# Minibinder variants against an electron transfer flavoprotein subunit alpha/FixB family protein

The target was an electron transfer flavoprotein subunit alpha/FixB family protein from Pseudomonadota.

Target sequence: MTDRKNILMVAAEKQAEALRMASGLTLLDDAVRIVAWGKLPDEPAVAEQMEALAFAEVPLDELEASSSGMGVLARQIIDNDVVFIV

Starting binder: QVESKVDFILFYRKRDEKTGNFYALVELYPKGSSTPSKEIIVDVGPDDSMDEDLIATLEYLEEN

Modelled complex:
């Protein structure tokens, strides 16, 4: 018997690491989605992870690092079972 | 100051069985630790009205 969890990965400070962790989490039965806090940097490590996540069809949204984005982030957090902020 | 470096933060949505209210357990993990260095409880009302308390907690954590 498997309980499937909704997992939210918030890429805040270590964006490449957060995306790599999300990719690894897709190997489990849990549902994974990603929120970037602000714009993701234009770096090869991030681009490679985004390509892998797109292939796995993992949802990814970018939020403004502002008070309006904070409200959206808070609602995302309460809608998921487990949230990582990295 | 002792925990000035947090590696990641976990949020768990939980329910208080006595009151039926939801709350968020926030755990702060330092680098290399499988045990949280700090736990914060954010009170969530009987519905999804916790946005203001959660936002205040996130702003506090962003400063630290």
């Amino acid at each position: 018997m498997t309980d499937r969890k909704n997992i939210l990965m918030v890429a805040a400070e270590k964006q490449a690491e957060a995306l790599r962790m999300a990719s690894g989490l897709t190997l489990l039965d849990d549902a994974v989605r990603i929120v970037a806090w602000g714009k993701l940097p234009d770096e090869p490590a991030v681009a490679e992870q985004m390509e892998a996540l797109a292939f796995a069809e993992v949802p990814l949204d970018e939020l403004e690092a502002s008070s309006s984005g904070m409200g959206v982030l808070a609602r995302q957090i309460i809608d998921n079972d487990v949230v990582f902020i990295v | 100051q002792v925990e000035s470096k947090v590696d990641f933060i976990l949020f768990y949505r939980k329910r208080d069985e006595k009151t039926g209210n939801f709350y968020a357990l926030v755990e702060l993990y330092p680098k290399g630790s499988s045990t949280p260095s700090k736990e914060i409880i954010v009170d969530v009302g009987p519905d999804d009205s916790m946005d203001e308390d959660l936002i205040a907690t996130l702003e506090y954590l962003e400063e630290n």

All structures and binding effects described here were computed, not measured.

## Round 1: Ser1

With serine in place of the binder's Gln1, the predicted effect on binding was neutral. Neither residue kept steady contact with the target from this terminal loop, and the starting design remained the running best.

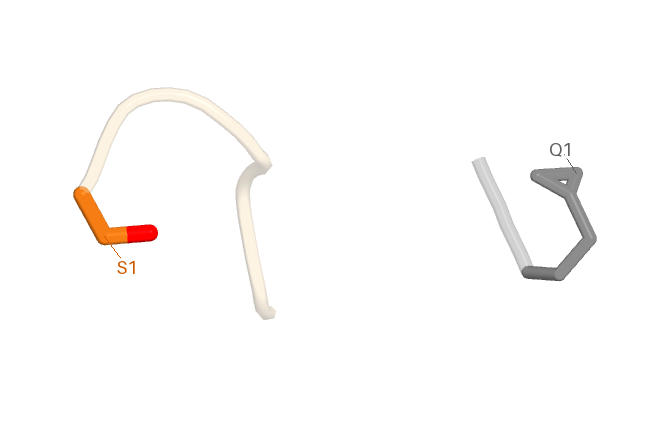
Serine (new, orange) in place of Gln1 (old, gray), with no target residue (otherwise blue) near enough to draw. The close-ups each come from a single predicted structure, whose polar contacts are dashed; only those that persist from model to model count as bonds in the text.

## Round 2: Phe9, Ile11 and His55

With phenylalanine in place of Ile9, isoleucine in place of Phe11 and histidine in place of Ile55, the complex was predicted to form less readily. In the binder's first strand, Ile9 and Phe11 had made backbone hydrogen bonds with target Ile85 and Val83, respectively. On the binder's helix, Ile55 had rested against target Met70, Gly71 and Ala74. The variant could not be placed reliably, leaving the cause open, and was dropped.

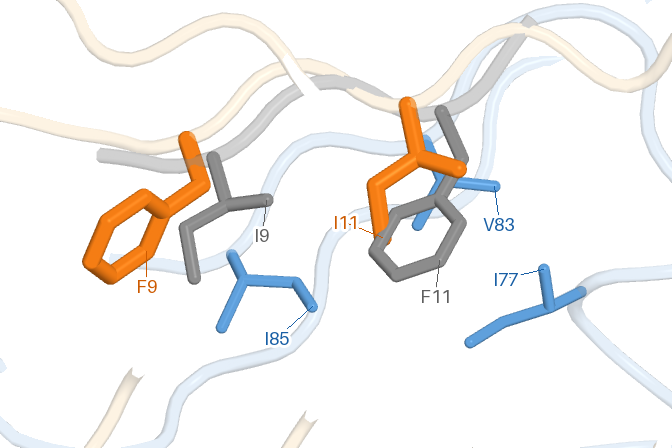
Phenylalanine in place of Ile9 and isoleucine in place of Phe11, with target Ile77, Val83 and Ile85.

## Round 3: Tyr54

The variant with tyrosine in place of Leu54 was expected to bind less avidly than the running best. This helix leucine had packed against target Ala74 and Ile77. No dependable pose emerged for tyrosine, whose rigid ring may have been too bulky there. Leucine stayed.

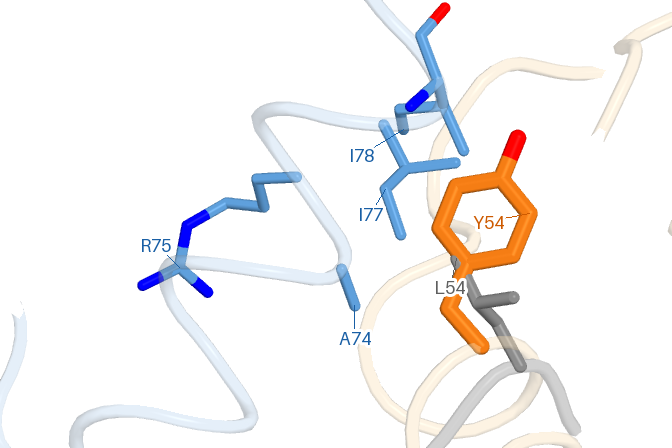
Tyrosine in place of Leu54, overlaid on the earlier pose with target Ala74, Arg75, Ile77 and Ile78.

## Round 4: Ile11, Pro48 and Thr53

For predicted binding, isoleucine in place of Phe11, proline in place of Asp48 and threonine in place of Asp53 were together harmful. Phe11 had covered target Ile77, Val83 and Ile85, loop residue Asp48 had only grazed target Ile78, and helix residue Asp53 had no lasting contact. The new pose was too uncertain to assign blame, and none of the changes was kept.

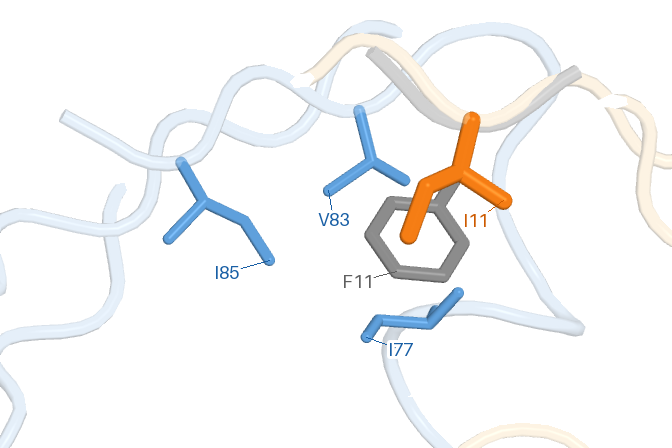
Isoleucine in place of Phe11, overlaid on the earlier pose with target Ile77, Val83 and Ile85.

## Round 5: Thr12 and Leu62

With threonine in place of Tyr12 and leucine in place of Glu62, modelled binding was stronger than in the running best. Strand position 12 only brushed target Asp81 with either residue. On the helix, Glu62 had scarcely reached target Met70, whereas Leu62 packed against both it and target Trp37. Binder Glu59 also settled against that methionine. Leucine plausibly suited this nonpolar patch better than a carboxylate, although neither change was tested alone. Both were carried forward.

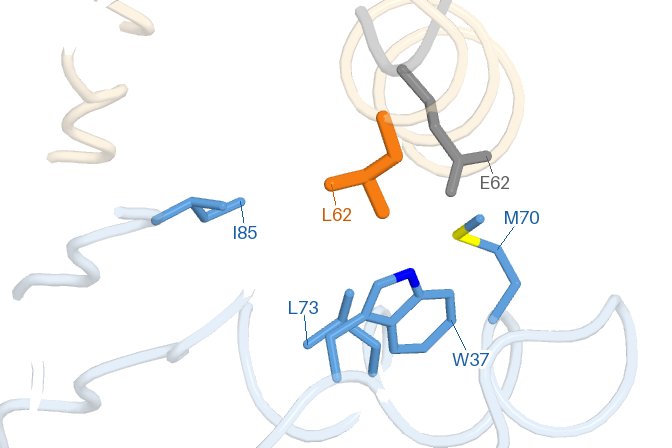
Leucine in place of Glu62, with target Trp37, Met70, Leu73 and Ile85.

## Round 6: Leu3

The prediction for leucine in place of Glu3 was favorable. The glutamate had made no steady contact, while leucine lay against target Ala12, Glu13, Ile85 and Val86. This probably gave the N-terminal loop a hydrophobic anchor that outweighed the loss of packing between binder Phe8 and target Val86. Leu3 joined the running best.

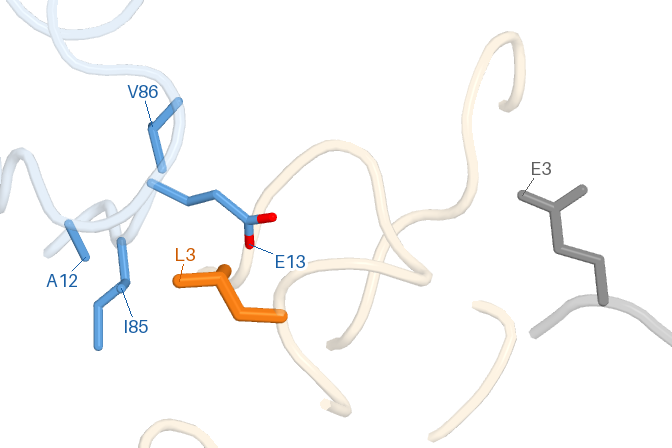
Leucine in place of Glu3, with target Ala12, Glu13, Ile85 and Val86.

## Round 7: Val59

With valine in place of Glu59, the complex was predicted to form about as readily as before. Both side chains leaned on target Met70 from the helix, so removing the charge apparently offered little. Glu59 was retained.

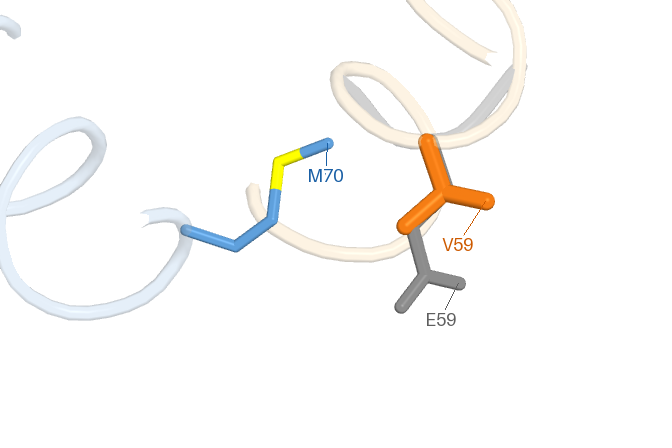
Valine in place of Glu59, with target Met70.

## Round 8: Met54

The variant with methionine in place of Leu54 was expected to bind more avidly than the running best. Leucine had by now been touching target Ala74 and Ile78. Methionine kept both and reached Ile77 too, while binder Ile55 gained contact with target Gly71. A flexible, unbranched chain probably followed the target helix more closely. Met54 was carried forward.

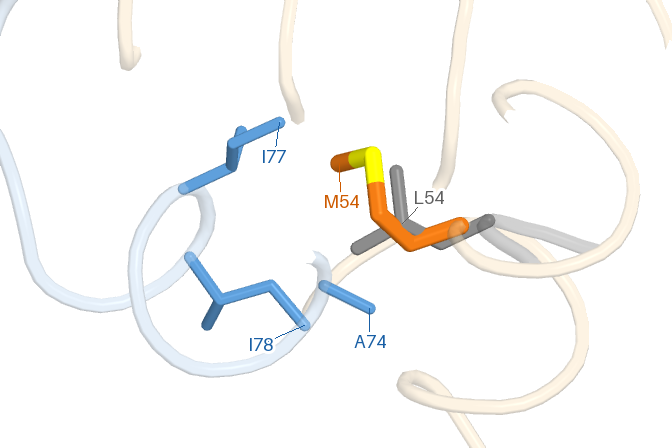
Methionine in place of Leu54, with target Ala74, Ile77 and Ile78.

## Round 9: Ile11 and Leu13

For computed binding, isoleucine in place of Phe11 together with leucine in place of Arg13 was inconsequential. Ile11 still packed against target Ile77 but no longer against Val83 or Ile85, and Leu13 lacked arginine's hydrogen bonds to the target backbone at Ile78 and Asp79. Backbone pairing with target Val83 and Asp81 survived, and binder Thr12 gained packing against target Val82, perhaps offsetting the losses. The running best was unchanged.

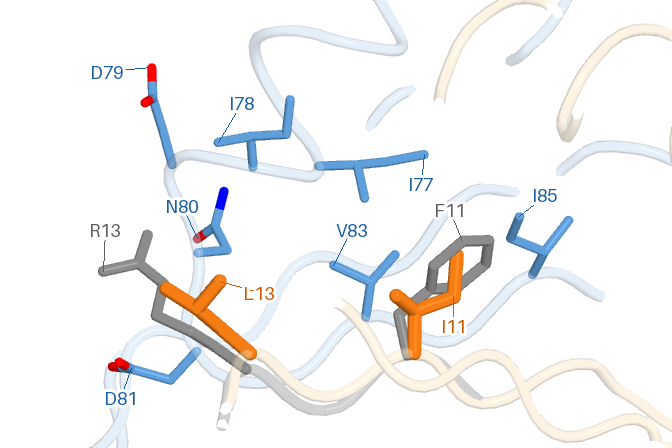
Isoleucine in place of Phe11 and leucine in place of Arg13, with target Ile77 through Asp81, Val83 and Ile85.

## Round 10: Pro13 and Glu51

With proline in place of Arg13 and glutamate in place of Asp51, modelled binding was weaker than in the running best. Glu51 preserved the loop's salt bridge to target Arg75. Proline, which has no amide hydrogen, touched target Asp81 but lost the backbone pairing with it, along with arginine's other hydrogen bonds. That seemed the likelier cause, though it was not isolated. Neither change was kept.

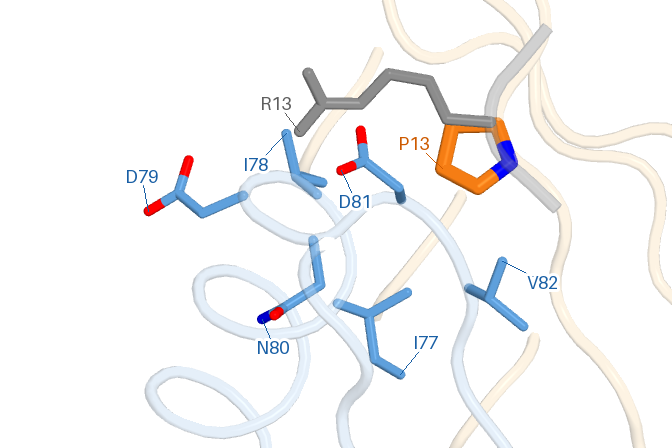
Proline in place of Arg13, with target Ile77 through Val82.

## Round 11: His11 and Phe58

The prediction for histidine in place of Phe11 and phenylalanine in place of Leu58 was strongly unfavorable. Helix residue Leu58 had nestled among target Met70, Leu73, Ala74 and Ile77, sharing the last with binder Phe11. Added polarity and bulk may have disrupted this nonpolar cluster, but no trustworthy pose was available to confirm it. The pair was discarded.

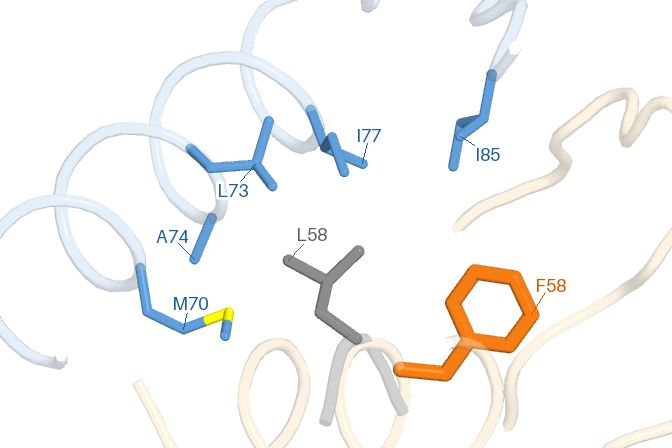
Phenylalanine in place of Leu58, with target Met70, Leu73, Ala74, Ile77 and Ile85.

## Round 12: Arg54 and Gln59

With arginine in place of Met54 and glutamine in place of Glu59, the complex was predicted to form far less readily. Gln59 still met target Met70, but Arg54 lost target Ala74 and Ile77, keeping only Ile78. The salt bridge from binder Asp51 to target Arg75 also disappeared. A positive charge on a hydrophobic patch near Arg75 was a plausible explanation. The running best stood.

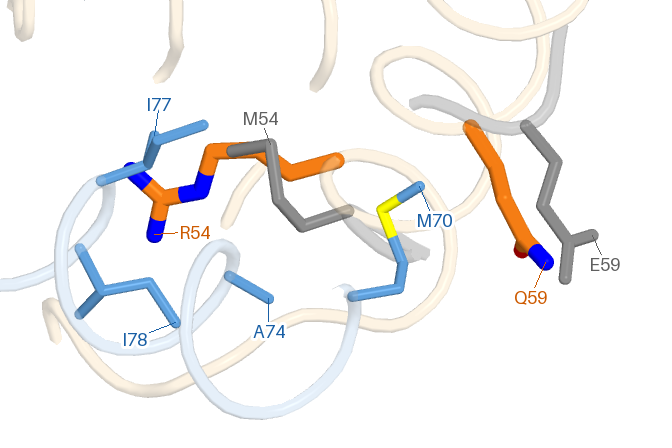
Arginine in place of Met54 and glutamine in place of Glu59, with target Met70, Ala74, Ile77 and Ile78.

## Round 13: Leu9, Tyr51 and Trp54

The variant with leucine in place of Ile9, tyrosine in place of Asp51 and tryptophan in place of Met54 was expected to bind far less avidly than the running best. Leu9 kept its backbone bond to target Ile85 and added packing there. Tyr51 traded the salt bridge with target Arg75 for a hydrogen bond and packing, and Trp54 lost target Ala74. Either the missing charge pair or the large indole could have contributed. All three were dropped.

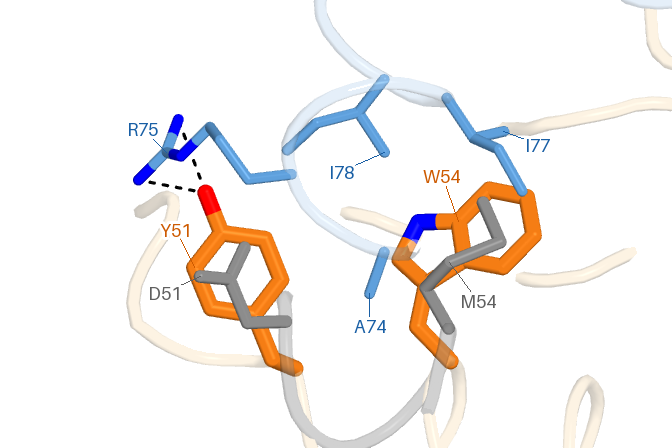
Tyrosine in place of Asp51 and tryptophan in place of Met54, with target Ala74, Arg75, Ile77 and Ile78.

## Round 14: Pro3, Tyr11 and Gly62

For predicted binding, proline in place of Leu3, tyrosine in place of Phe11 and glycine in place of Leu62 were together very harmful. The changes removed the leucines lying against target Val86 and Trp37 and added a hydroxyl to a ring with nonpolar partners. Without a reliable pose, their effects could not be separated. The variant was set aside.

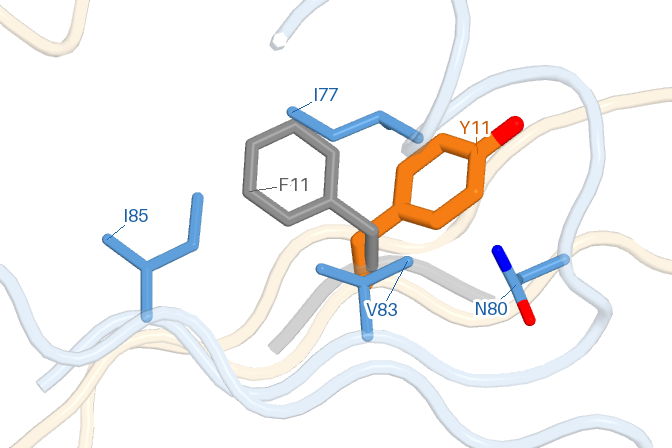
Tyrosine in place of Phe11, with target Ile77, Asn80, Val83 and Ile85.

## Round 15: Arg59

With arginine in place of Glu59, modelled binding was about as strong as in the running best. Arginine rested on target Met70 just as glutamate and valine had, suggesting that charge mattered little here. Glu59 stayed.

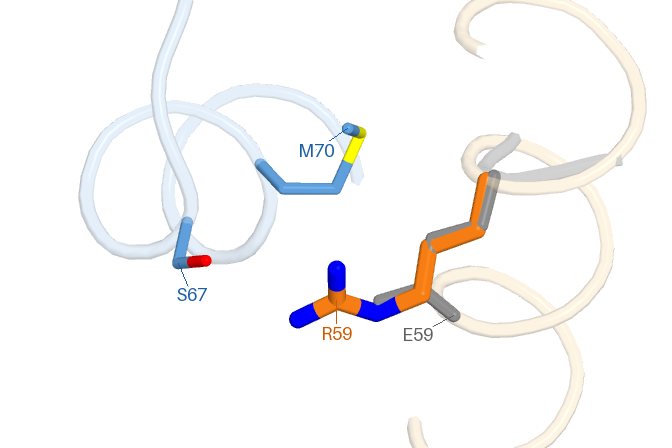
Arginine in place of Glu59, with target Ser67 and Met70.

## Round 16: Lys6 and Arg11

The prediction for lysine in place of Val6 and arginine in place of Phe11 was strongly unfavorable. Loop residue Val6 had lightly touched target Lys14, so lysine may have been repelled, while arginine brought charge to a position facing target Ile77, Val83 and Ile85. The pose was too doubtful to check either idea, and neither change was adopted.

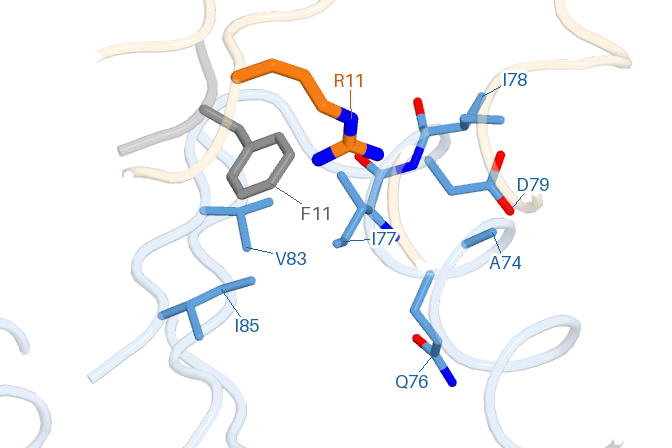
Arginine in place of Phe11, overlaid on the earlier pose with target residues including Ile77, Val83 and Ile85.

## Round 17: Ile8, Leu11 and Trp62

With isoleucine in place of Phe8, leucine in place of Phe11 and tryptophan in place of Leu62, the complex was predicted to form far less readily. Strand position 8 shifted from target Phe84 to Met21, and Leu11 lost target Ile77. Trp62 spread across target Trp37, Met70, Leu73 and Ile85, while binder Leu3 lost its hold on that isoleucine. The broader helix contact apparently could not make up for the losses, and the variant was dropped.

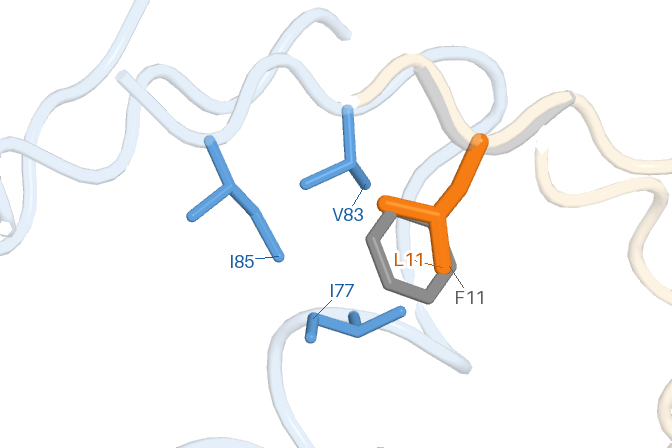
Leucine in place of Phe11, with target Ile77, Val83 and Ile85.

## Round 18: Ser1, Ile11 and Leu48

The variant with serine in place of Gln1, isoleucine in place of Phe11 and leucine in place of Asp48 was expected to bind more avidly than the running best. Position 1 only skimmed target Glu13 either way. Ile11 gave up packing against target Val83 and Ile85 but kept Ile77 and its backbone bond. Unlike the unengaged aspartate, Leu48 packed against target Ile78 and hydrogen-bonded through its backbone to target Arg75, which lost its salt bridge to binder Asp51. The new loop contacts were a plausible source of the gain, but Leu48 was never tested alone. All three changes were carried forward.

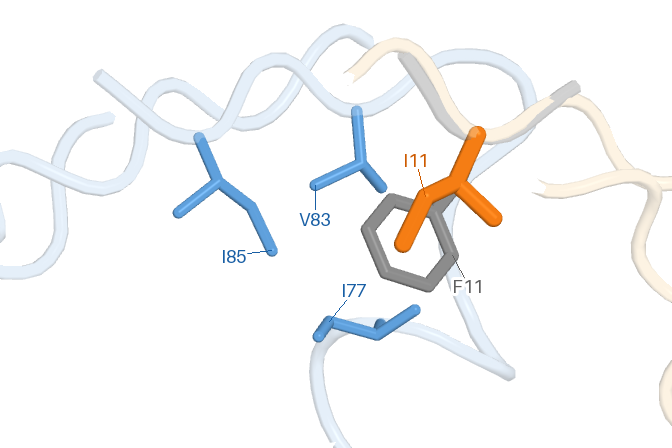
Isoleucine in place of Phe11, with target Ile77, Val83 and Ile85.

## Round 19: Val3 and Trp58

For computed binding, valine in place of Leu3 together with tryptophan in place of Leu58 was harmful. Val3 retained leucine's partners, but Trp58 lost target Leu73, and binder Met54 lost target Ala74. The large ring may have crowded the meeting of the two helices. Neither change was kept.

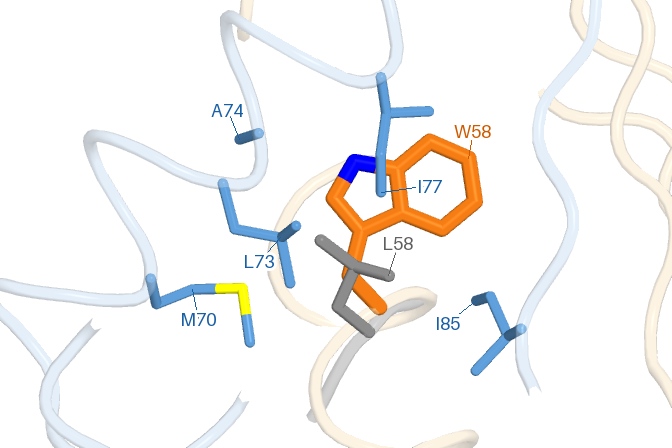
Tryptophan in place of Leu58, with target Met70, Leu73, Ala74, Ile77 and Ile85.

## The final design and what the target favored

The round 18 variant was the best overall and was predicted to bind far better than the start. It carried Ser1, Leu3, Ile11, Thr12, Leu48, Met54 and Leu62.

Final binder: SVLSKVDFILITRKRDEKTGNFYALVELYPKGSSTPSKEIIVDVGPDLSMDEDMIATLEYLLEN

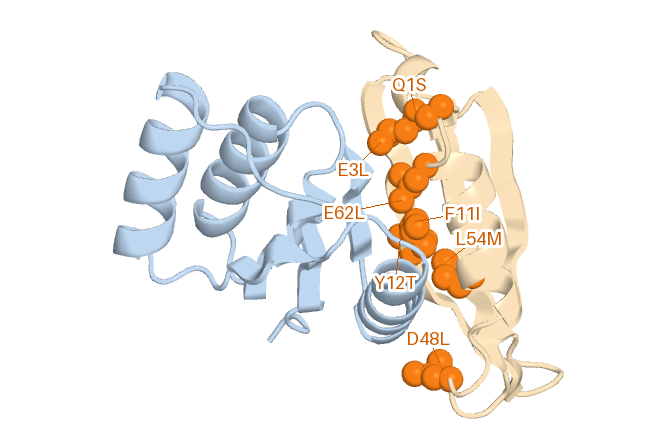
The final complex, with the target pale blue, the binder pale orange and side chains differing from the start as orange spheres.

The predictions favored a binder strand whose positions 9, 11 and 13 paired with the backbone of target Ile85, Val83 and Asp81, beside a helix covering the target's nonpolar face from Met70 to Ile78. The preferred side chains were phenylalanine or isoleucine at 11, flexible methionine at 54, and leucine at 58 and 62. Loop leucines at 3 and 48 extended the hydrophobic contact, while position 59 tolerated acidic, basic and nonpolar residues.

The predictions disfavored tyrosine at 54. They also disfavored variants carrying tryptophan or arginine at 54, aromatic rings at 58, polar or charged residues or leucine at 11, and proline at 13, although these were seen only alongside other changes.